An arginine on a loop of the target stands out at this site, its long, positively charged side chain lying near a stretch of mostly hydrophobic residues. The target is a DNA-binding response regulator of the LytR/AlgR family from Runella, possibly just one domain of it. The binder is a helical miniprotein of 63 residues.

Target sequence: MQTSLRPCSESAIYLNRNKTVIPFDKILRVEGRGNYTAFILRNSIQVLSSKTLSFYEPTLPSHFLKIRKGLIINCTYIVLPKYKRIKQIQMIDGVELEVARRQIFLVNQYLASWQVR

Starting binder: MTIEELRAEFERHVNSDDFEKKMYELKEKAVELYKKAKNEKELDKAIDLFLEIQERAFEYLKQ

A model of the two together, with the target as the first chain:
């Protein structure tokens, strides 16, 4: 049984000098808040980091989708939309999120390819 | 409605002719259960059921 943390980057975000580990599957969405990043977890807790969203963005796996400036969502937890031209996304916690106008085409293409997977 | 009741409803409809009609309703009920969860165990069960329903809905839509 592996009792240590996994090697970095492939399954989790590491915070607080690696003392705090947030598995990707525990994250609903990631929000930029000025110079800080908020991780909105699936247990309703928010974890704040003093690093910017741009610091974390390249470490997130491909099912984390940027839908507007300062907002990246975990597509695992979206509610299946009834309409094809998605301008708003509902997440498992009931929150409705707007998709930026410039992102609508890309977001809809990504979600269509996700369904095919 | 309880997690167990929703799971039973899902299982009754997942391979039936009415799944297309039911799948959106089942997902919304799972969101309600997520919001009602009082502890990590209930939350994990609601999430697991949500994900099972979502996976089967995606499989249905691919055909």
């Amino acid at each position: 049984m592996q009792t240590s943390l996994r090697p970095c980057s492939e399954s989790a975000i590491y915070l607080n000098r690696n003392k705090t580990v947030i598995p990707f599957d525990k994250i609903l969405r990631v929000e930029g808040r000025g110079n800080y990043t908020a991780f909105i977890l699936r247990n309703s807790i928010q974890v704040l980091s003093s690093k910017t969203l741009s610091f974390y963005e390249p470490t997130l796996p491909s099912h984390f989708l940027k839908i507007r400036k300062g907002l990246i969502i975990n597509c695992t937890y979206i509610v299946l939309p009834k309409y094809k031209r998605i301008k708003q996304i509902q997440m498992i916690d009931g929150v409705e999120l707007e998709v930026a106008r410039r992102q609508i085409f890309l977001v809809n293409q990504y979600l269509a390819s996700w369904q095919v997977r | 409605m309880t997690i167990e009741e929703l799971r039973a409803e899902f299982e009754r409809h997942v391979n039936s002719d009415d799944f297309e009609k039911k799948m959106y309703e089942l997902k919304e009920k799972a969101v309600e259960l997520y919001k009602k969860a009082k502890n990590e165990k209930e939350l994990d069960k609601a999430i697991d059921l949500f994900l099972e329903i979502q996976e089967r809905a995606f499989e249905y839509l691919k055909q």

The arginine is the target's Arg42, and the hydrophobic stretch includes Tyr77, Val79 and Leu80, with Ile92 and Trp114 nearby. The binder meets them with its second and third helices. All structures and binding outcomes here are computed by a model, and none is measured in an assay. Each variant is built on the baseline, the best design so far, and compared with it.

## Binder positions 23 and 35

The variant is Met23→Tyr/Lys35→Asn. Both original residues sit at the margin on helix 2, Met23 grazing the target's Leu80 and Lys35 its Asp93 and Gly94. With these mutations, predicted affinity falls. Tyr23 hydrogen-bonds to the Leu80 backbone and Asn35 remains marginal, but the binder's Lys27 and Lys62 lose contact with Leu80 and Gln115, respectively. The new bond may not repay those losses.

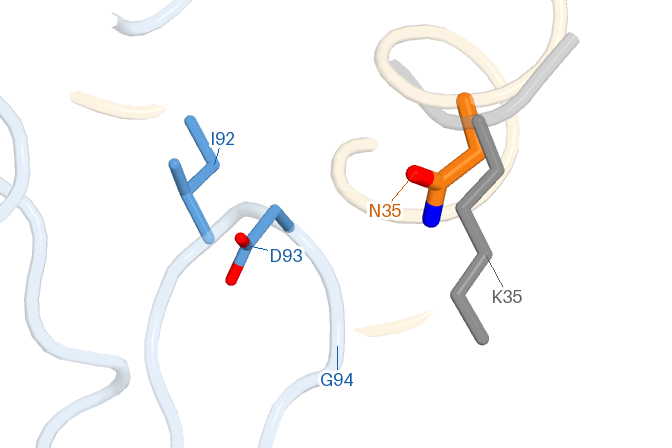
Lys35→Asn near Ile92, Asp93 and Gly94, with the old side chain gray, the new one orange and target residues blue. Dashes in these pictures mark polar contacts in a single prediction; the description keeps to bonds found in a majority of the models.

## Binder positions 47, 51 and 54

Ile47→Val/Leu51→Ser/Gln54→Ser shortens side chains along helix 3. Ile47 rests against the target's Arg42 and Ile92, Leu51 covers Thr76 and Tyr77, and Gln54 skims Thr76 and Ile78 through Leu80. The predicted verdict is an impaired binder. Val47 meets Arg42 and Tyr77, while Ser51 lets go of the target and Ser54 hardly reaches it. The small, polar serines probably leave too much surface uncovered.

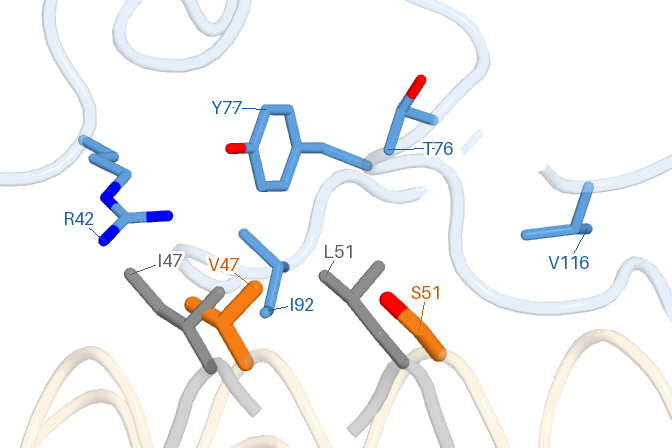
Ile47→Val and Leu51→Ser beside the target's Arg42, Thr76, Tyr77 and Ile92.

## Binder positions 35, 43 and 62

In Lys35→Asn/Leu43→Met/Lys62→Tyr, the residues replaced lie near the target's Asp93, against its Asn43, and against its Gln115 and Val116, respectively. The mutations render the binder far less potent in prediction. The model cannot place it reliably, so there are no new contacts to explain the loss.

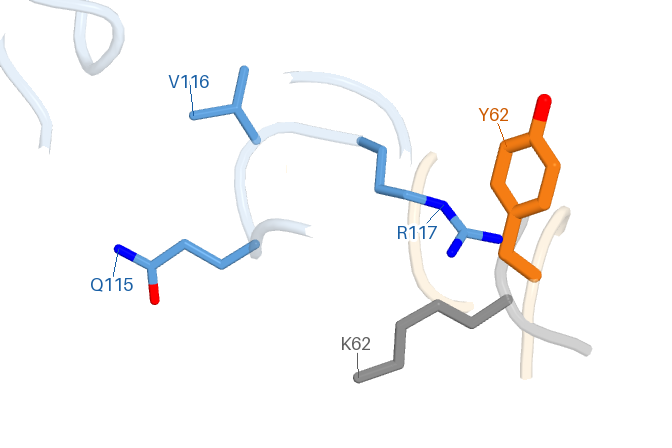
Lys62→Tyr beside the target's Gln115, Val116 and Arg117.

## Binder positions 47 and 50

Ile47→Pro/Phe50→Leu alters the middle of the interface, where Ile47 touches the target's Arg42 and Ile92, and Phe50 lies across Tyr77, Val79 and Ile92. Predicted binding is far worse than the baseline's, and no dependable arrangement emerges. Proline lacks the backbone hydrogen a helix needs, and leucine covers less than a phenyl ring, so either could be responsible.

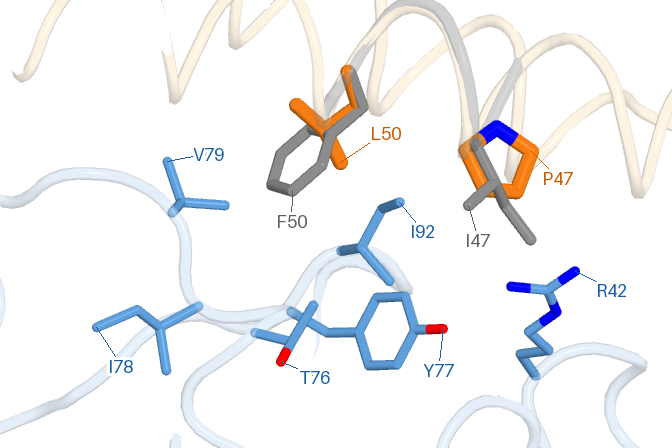
Phe50→Leu and Ile47→Pro, laid onto the earlier pose, near the target's Arg42, Tyr77, Val79 and Ile92.

## Binder positions 28, 35 and 54

Glu28→Gln/Lys35→Ile/Gln54→Phe replaces lightly engaged residues. Glu28 brushes the target's Val79 and Gln90, Lys35 its Asp93, and Gln54 the segment from Thr76 to Leu80. Computed affinity drops steeply, and the binder's position becomes uncertain. A rigid ring at 54 might crowd that segment and cannot hydrogen-bond to its backbone, though the mutations are not separated here.

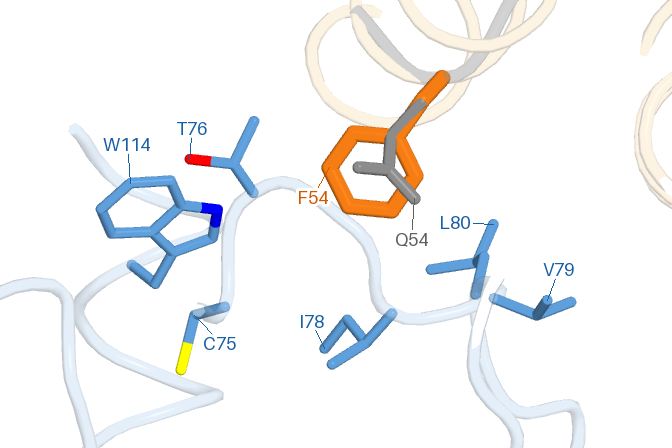
Gln54→Phe, laid onto the earlier pose, beside the target's Thr76, Ile78, Val79 and Leu80.

## Binder positions 43 and 50

Leu43→Asn/Phe50→Ser puts polar groups where leucine meets the target's Asn43 and phenylalanine meets Tyr77, Val79 and Ile92. The model's verdict is a severely impaired binder, with no trustworthy docking. Removing the ring from that hydrophobic patch is a likely cause, but the loss of Leu43 may contribute.

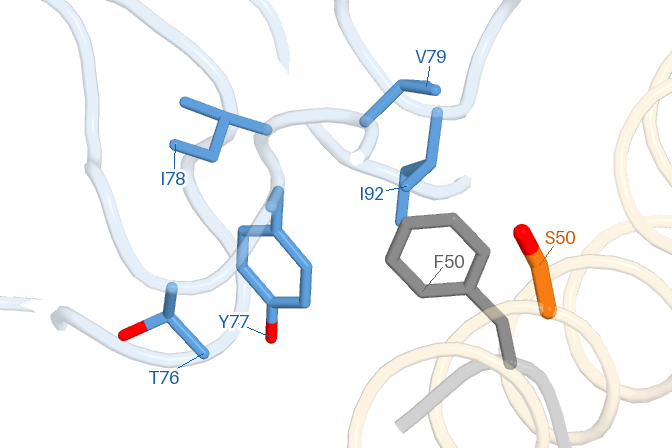
Phe50→Ser beside the target's Tyr77, Val79 and Ile92.

## Binder positions 34 and 47

Tyr34→Phe/Ile47→Val removes a hydroxyl and a methyl group. Tyr34 lies against the target's Arg42, Ile92 and Asp93 and hydrogen-bonds to the Arg42 backbone, while Ile47 touches Arg42 and Ile92. The pair renders the binder more potent in prediction, and this variant becomes the baseline.

Phe34 keeps the ring's contacts without the hydrogen bond, Val47 stays on Arg42, and the binder's Leu43 now reaches that arginine too. Slightly smaller nonpolar groups may settle better around its long side chain, although neither mutation can be credited alone.

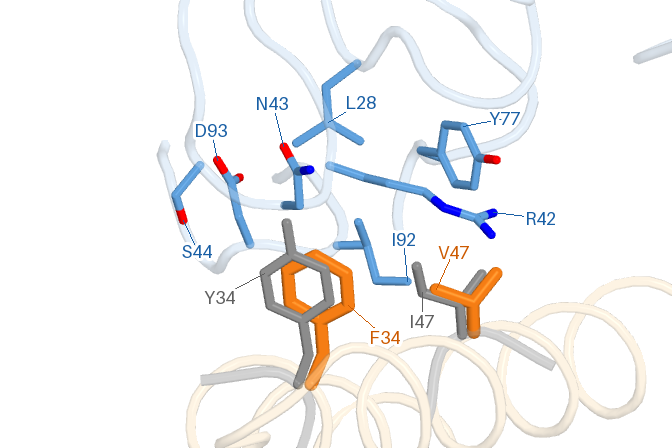
Tyr34→Phe and Ile47→Val around the target's Arg42, Ile92 and Asp93.

## Binder positions 13 and 55

His13→Tyr/Glu55→Asp changes residues on helices 1 and 3 that have no lasting contact with the target. Predicted binding is on par with the baseline's. The replacements also stay clear of the target, which fits the neutral result, and they are not retained.

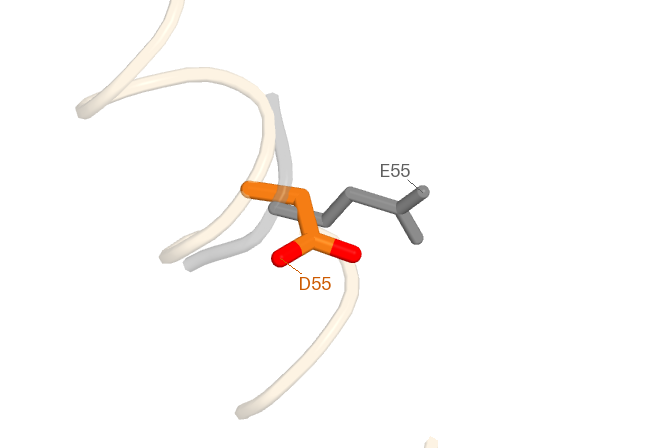
Glu55→Asp, with no target residue close enough to draw.

## Binder positions 35 and 47

Lys35→Glu/Val47→Leu acts where Lys35 now leans on the target's Asp93 and Val47 on its Arg42. With these mutations, predicted affinity falls sharply, and the model finds no convincing placement. Glutamate would bring a negative charge up to Asp93, and leucine may fit poorly beside Arg42.

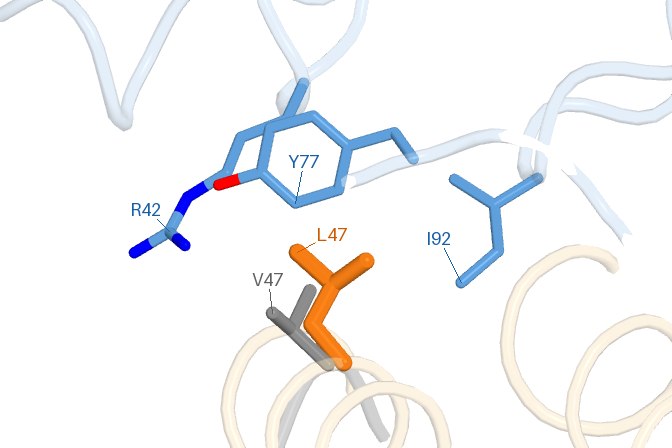
Val47→Leu near the target's Arg42, Tyr77 and Ile92.

## Binder positions 28, 55 and 57

In Glu28→Gln/Glu55→Asp/Ala57→Thr, Glu28 only skims the target's Gln90, Glu55 is out of contact, and Ala57 just reaches Leu80. The predicted verdict is an improved binder, and all three mutations join the baseline.

Gln28, whose amide can donate as well as accept, hydrogen-bonds to Gln90, and the larger Thr57 rests against Leu80. Elsewhere, the binder's Tyr24 gains a hydrogen bond to the target's Pro81 backbone, and its Glu40 a salt bridge to the target's Lys26. Asp55 touches nothing and was part of a neutral variant earlier, so the gain probably comes from position 28, position 57 or both.

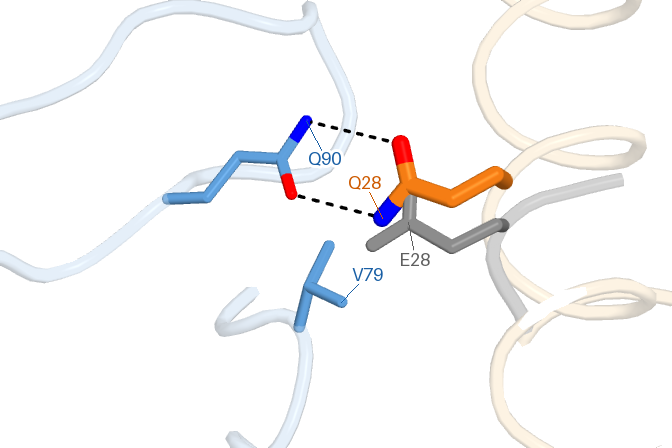
Glu28→Gln beside the target's Val79 and Gln90.

## Binder positions 28, 58 and 62

Gln28→Asn/Phe58→Leu/Lys62→Arg replaces the partner of the target's Gln90, the ring against Leu80, Trp114 and Gln115, and a lysine grazing Gln115 and Val116. The binder is predicted to be neither more nor less potent, and the baseline stands.

Asn28 falls short of the target, and the recently gained bonds from the binder's Tyr24 and Glu40 disappear. Leu58 still covers Leu80 and Trp114, while Arg62 hydrogen-bonds to the Trp114 backbone, albeit near the like charge of the target's Arg117. Gains and losses may cancel.

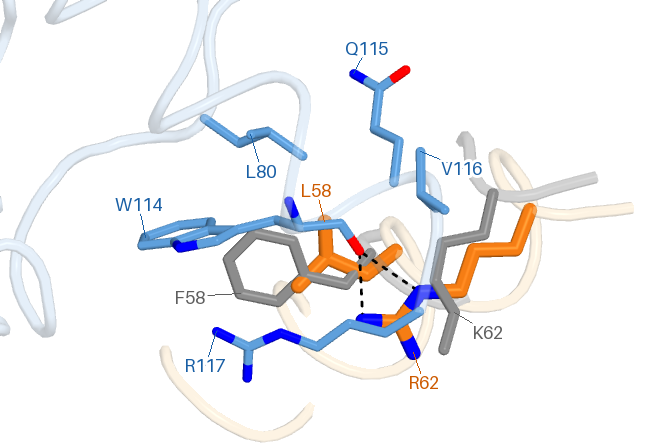
Phe58→Leu and Lys62→Arg near the target's Leu80, Trp114, Gln115 and Arg117.

## Binder positions 51 and 54

Leu51→Ile/Gln54→Asn is a conservative pair. In this baseline, Leu51 brushes the target's Thr76, and Gln54 touches Leu80 and hydrogen-bonds to the backbone of Ile78 and Leu80. Predicted binding matches that of the baseline, which is kept. Ile51 sits more firmly on Thr76, and Asn54 preserves the backbone bonds, suggesting that the amide matters more than its reach.

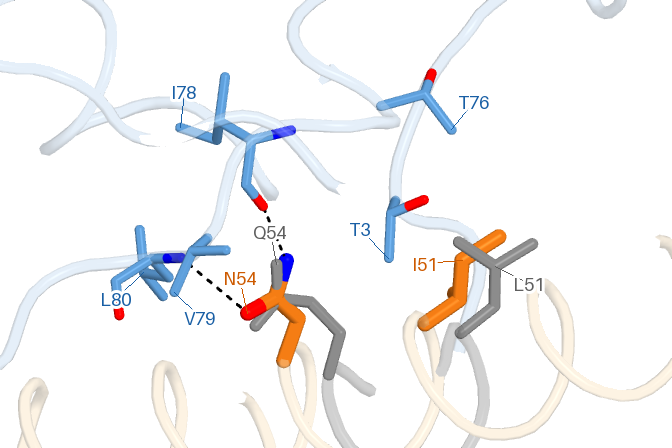
Gln54→Asn and Leu51→Ile beside the target's Thr76, Ile78 and Leu80.

## Binder positions 50, 58 and 62

Phe50→Trp/Phe58→Tyr/Lys62→Leu enlarges the ring on the target's Tyr77, Val79 and Ile92, adds a hydroxyl to the ring on Leu80, Trp114 and Gln115, and replaces the lysine near Val116. Modelled affinity falls a long way.

Trp50 trades Tyr77 for Ile78, Tyr58 keeps the same partners, and Leu62 disengages, while the binder's Asp55 gains a salt bridge to the target's Arg117. These modest shifts do not explain so large a loss, though the bulkier rings may fit less well.

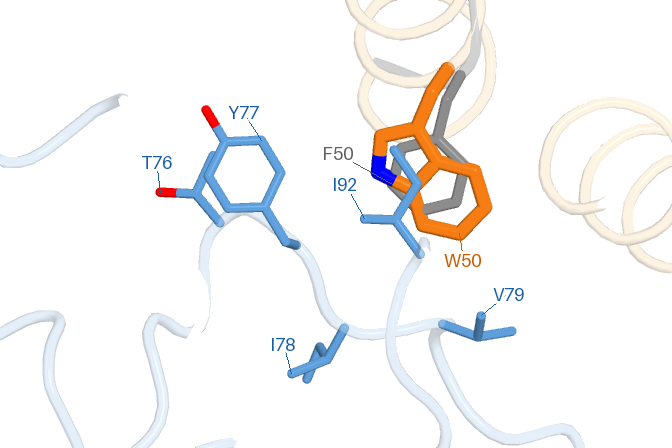
Phe50→Trp among the target's Tyr77, Ile78, Val79 and Ile92.

## Binder positions 35, 47 and 58

Lys35→Asn/Val47→Tyr/Phe58→Ile changes the residues facing the target's Asp93, its Arg42, and its Leu80, Trp114 and Gln115, respectively. The computed verdict is a greatly impaired binder. It docks differently, with Tyr47 against the target's Tyr36 and Leu48 through Ser50, and Ile58 against its Lys19. Tyrosine may be too large for the space beside Arg42.

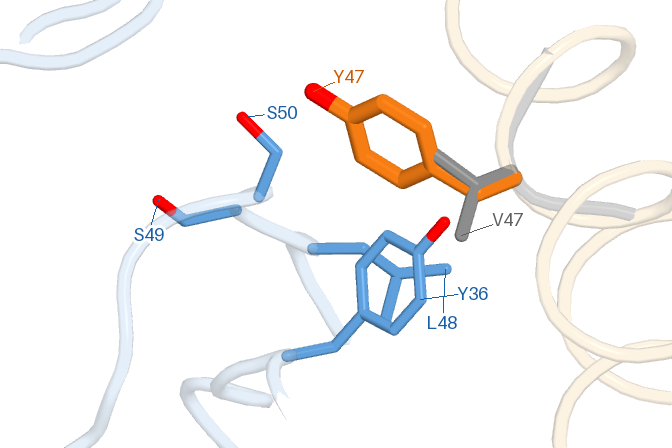
Val47→Tyr, with the old binder laid onto the new pose, near the target's Tyr36, Leu48, Ser49 and Ser50.

## Binder positions 34, 40 and 58

In Phe34→Met/Glu40→Ile/Phe58→Tyr, Phe34 spans the target's Arg42, Ile92 and Asp93, Glu40 pairs with Lys26, and Phe58 meets Leu80, Trp114 and Gln115. The mutations render the binder much less potent in prediction.

Met34 holds only Ile92, Ile40 cannot form the salt bridge, and Tyr58 loses Gln115. The binder's Leu43 and Lys35 also slip from Arg42 and Asp93, suggesting that this end of the interface loosens without the ring and the charge.

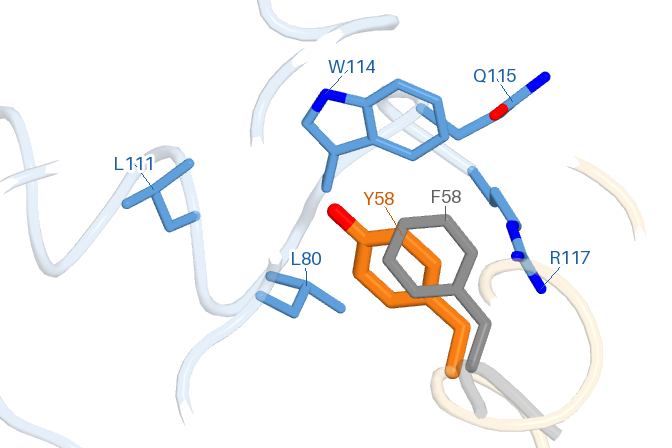
Phe58→Tyr near the target's Leu80, Trp114 and Gln115.

## Binder positions 27, 28 and 34

Lys27→Phe/Gln28→Leu/Phe34→Val makes helix 2 less polar. Lys27 lies on the target's Val79 and hydrogen-bonds to the Leu80 backbone, Gln28 bonds to Gln90, and Phe34 covers Arg42, Ile92 and Asp93. Predicted binding is far worse than the baseline's.

Phe27 touches Val79 and Leu80, but neither it nor Leu28 can replace the hydrogen bonds, and the binder's Gln54 also loses its bond to Leu80. Val34, like methionine, reaches only Ile92, suggesting that spanning this patch takes a ring.

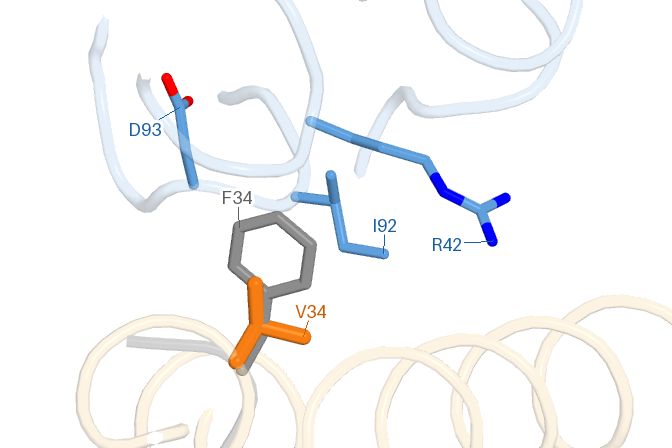
Phe34→Val beside the target's Arg42, Ile92 and Asp93.

## Binder positions 41 and 54

Lys41→Ala/Gln54→Asn trims a lysine that stays clear of the target and shortens the amide bonded to the target's Ile78 and Leu80. Predicted affinity stays about where it was, and the baseline is unchanged. Ala41 makes no contact and Asn54 again keeps the backbone bonds, so either amide appears to serve.

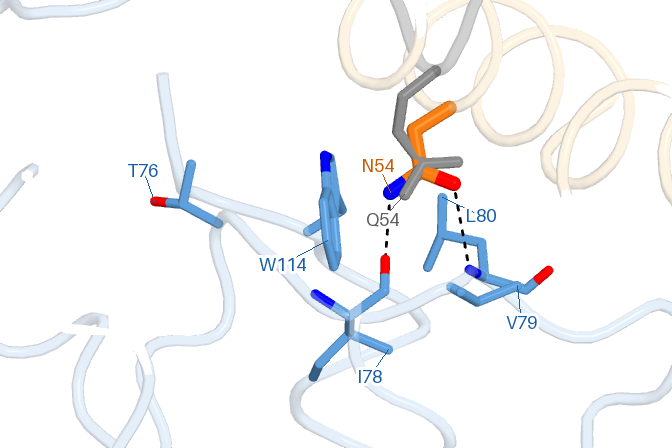
Gln54→Asn beside the target's Ile78, Val79 and Leu80.

## Binder positions 28 and 47

Gln28→Lys/Val47→Ile replaces the partner of the target's Gln90 and restores the original residue against Arg42. The predicted verdict is an impaired binder.

Lys28 finds no partner. Ile47 still touches Arg42, but the binder's Leu43 no longer does, and its Tyr24 and Glu40 lose their bonds to Pro81 and Lys26. The extra methyl may hinder packing around the arginine, though the lysine could share the blame.

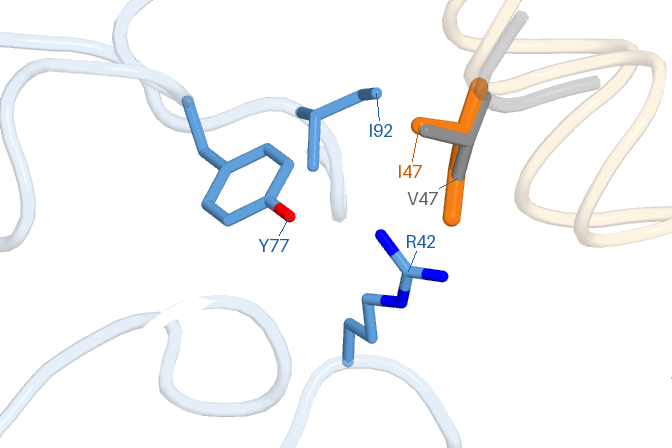
Val47→Ile near the target's Arg42, Tyr77 and Ile92.

## Binder positions 24, 43 and 51

Tyr24→Ser/Leu43→Ser/Leu51→Ala shrinks widely spaced side chains. Tyr24 lies on the target's Pro81 and Lys82 and bonds to the Pro81 backbone, Leu43 meets Arg42 and Asn43, and Leu51 grazes Thr76. The binder is predicted to be far less potent and cannot be positioned with confidence. Losing so much contact surface at once is the likely reason.

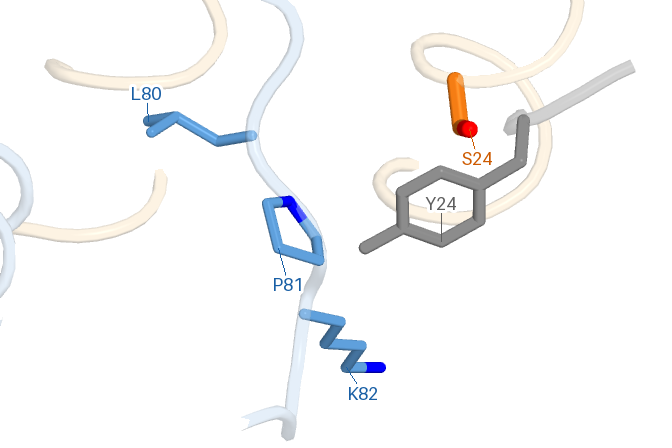
Tyr24→Ser beside the target's Leu80, Pro81 and Lys82.

## What the target asks of a binder

The best design carries Glu28→Gln/Tyr34→Phe/Ile47→Val/Glu55→Asp/Ala57→Thr. It is predicted to bind far better than the starting binder, with a confidently modelled interface.

Final binder: MTIEELRAEFERHVNSDDFEKKMYELKQKAVELFKKAKNEKELDKAVDLFLEIQDRTFEYLKQ

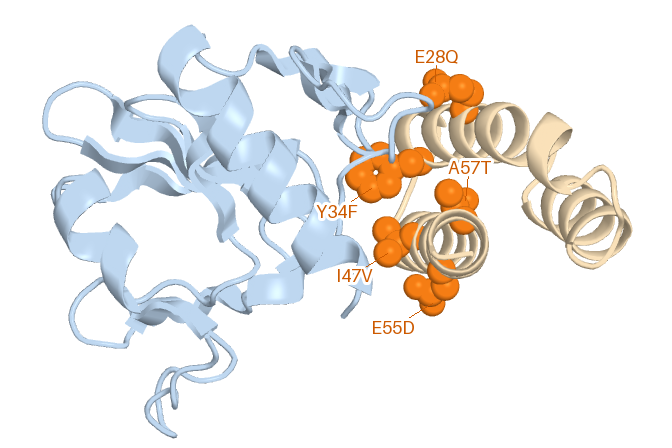
The final complex, with the target pale blue, the binder pale orange and the side chains that differ from the start as orange spheres.

Around the target's Arg42, the predictions favor close nonpolar packing from the binder's Phe34, Leu43 and Val47, with Asp44 supplying a salt bridge. The hydrophobic stretch takes Phe50 on Tyr77, Val79 and Ile92, Val31 on Ile92, and Thr57 on Leu80. Against Leu80 and Trp114, position 58 suits phenylalanine, and leucine is tolerated in one combination.

The target's exposed backbone from Ile78 to Pro81 favors hydrogen-bonding partners: Tyr24, Lys27 and either glutamine or asparagine at binder position 54. At the edges, the preferred design sets Gln28 by the target's Gln90, Lys35 by Asp93 and Glu40 by Lys26, although the bonds from positions 24, 28 and 40 can be lost when other changes compensate.

Because the mutations come in groups, the cautions apply to combinations. The predictions disfavor those that remove the ring at 34, replace Lys35, Leu43 or Phe50, put proline or anything larger than valine at 47, or put tyrosine at 58. They favor a snug nonpolar fit that keeps the polar partners of the target's backbone in place.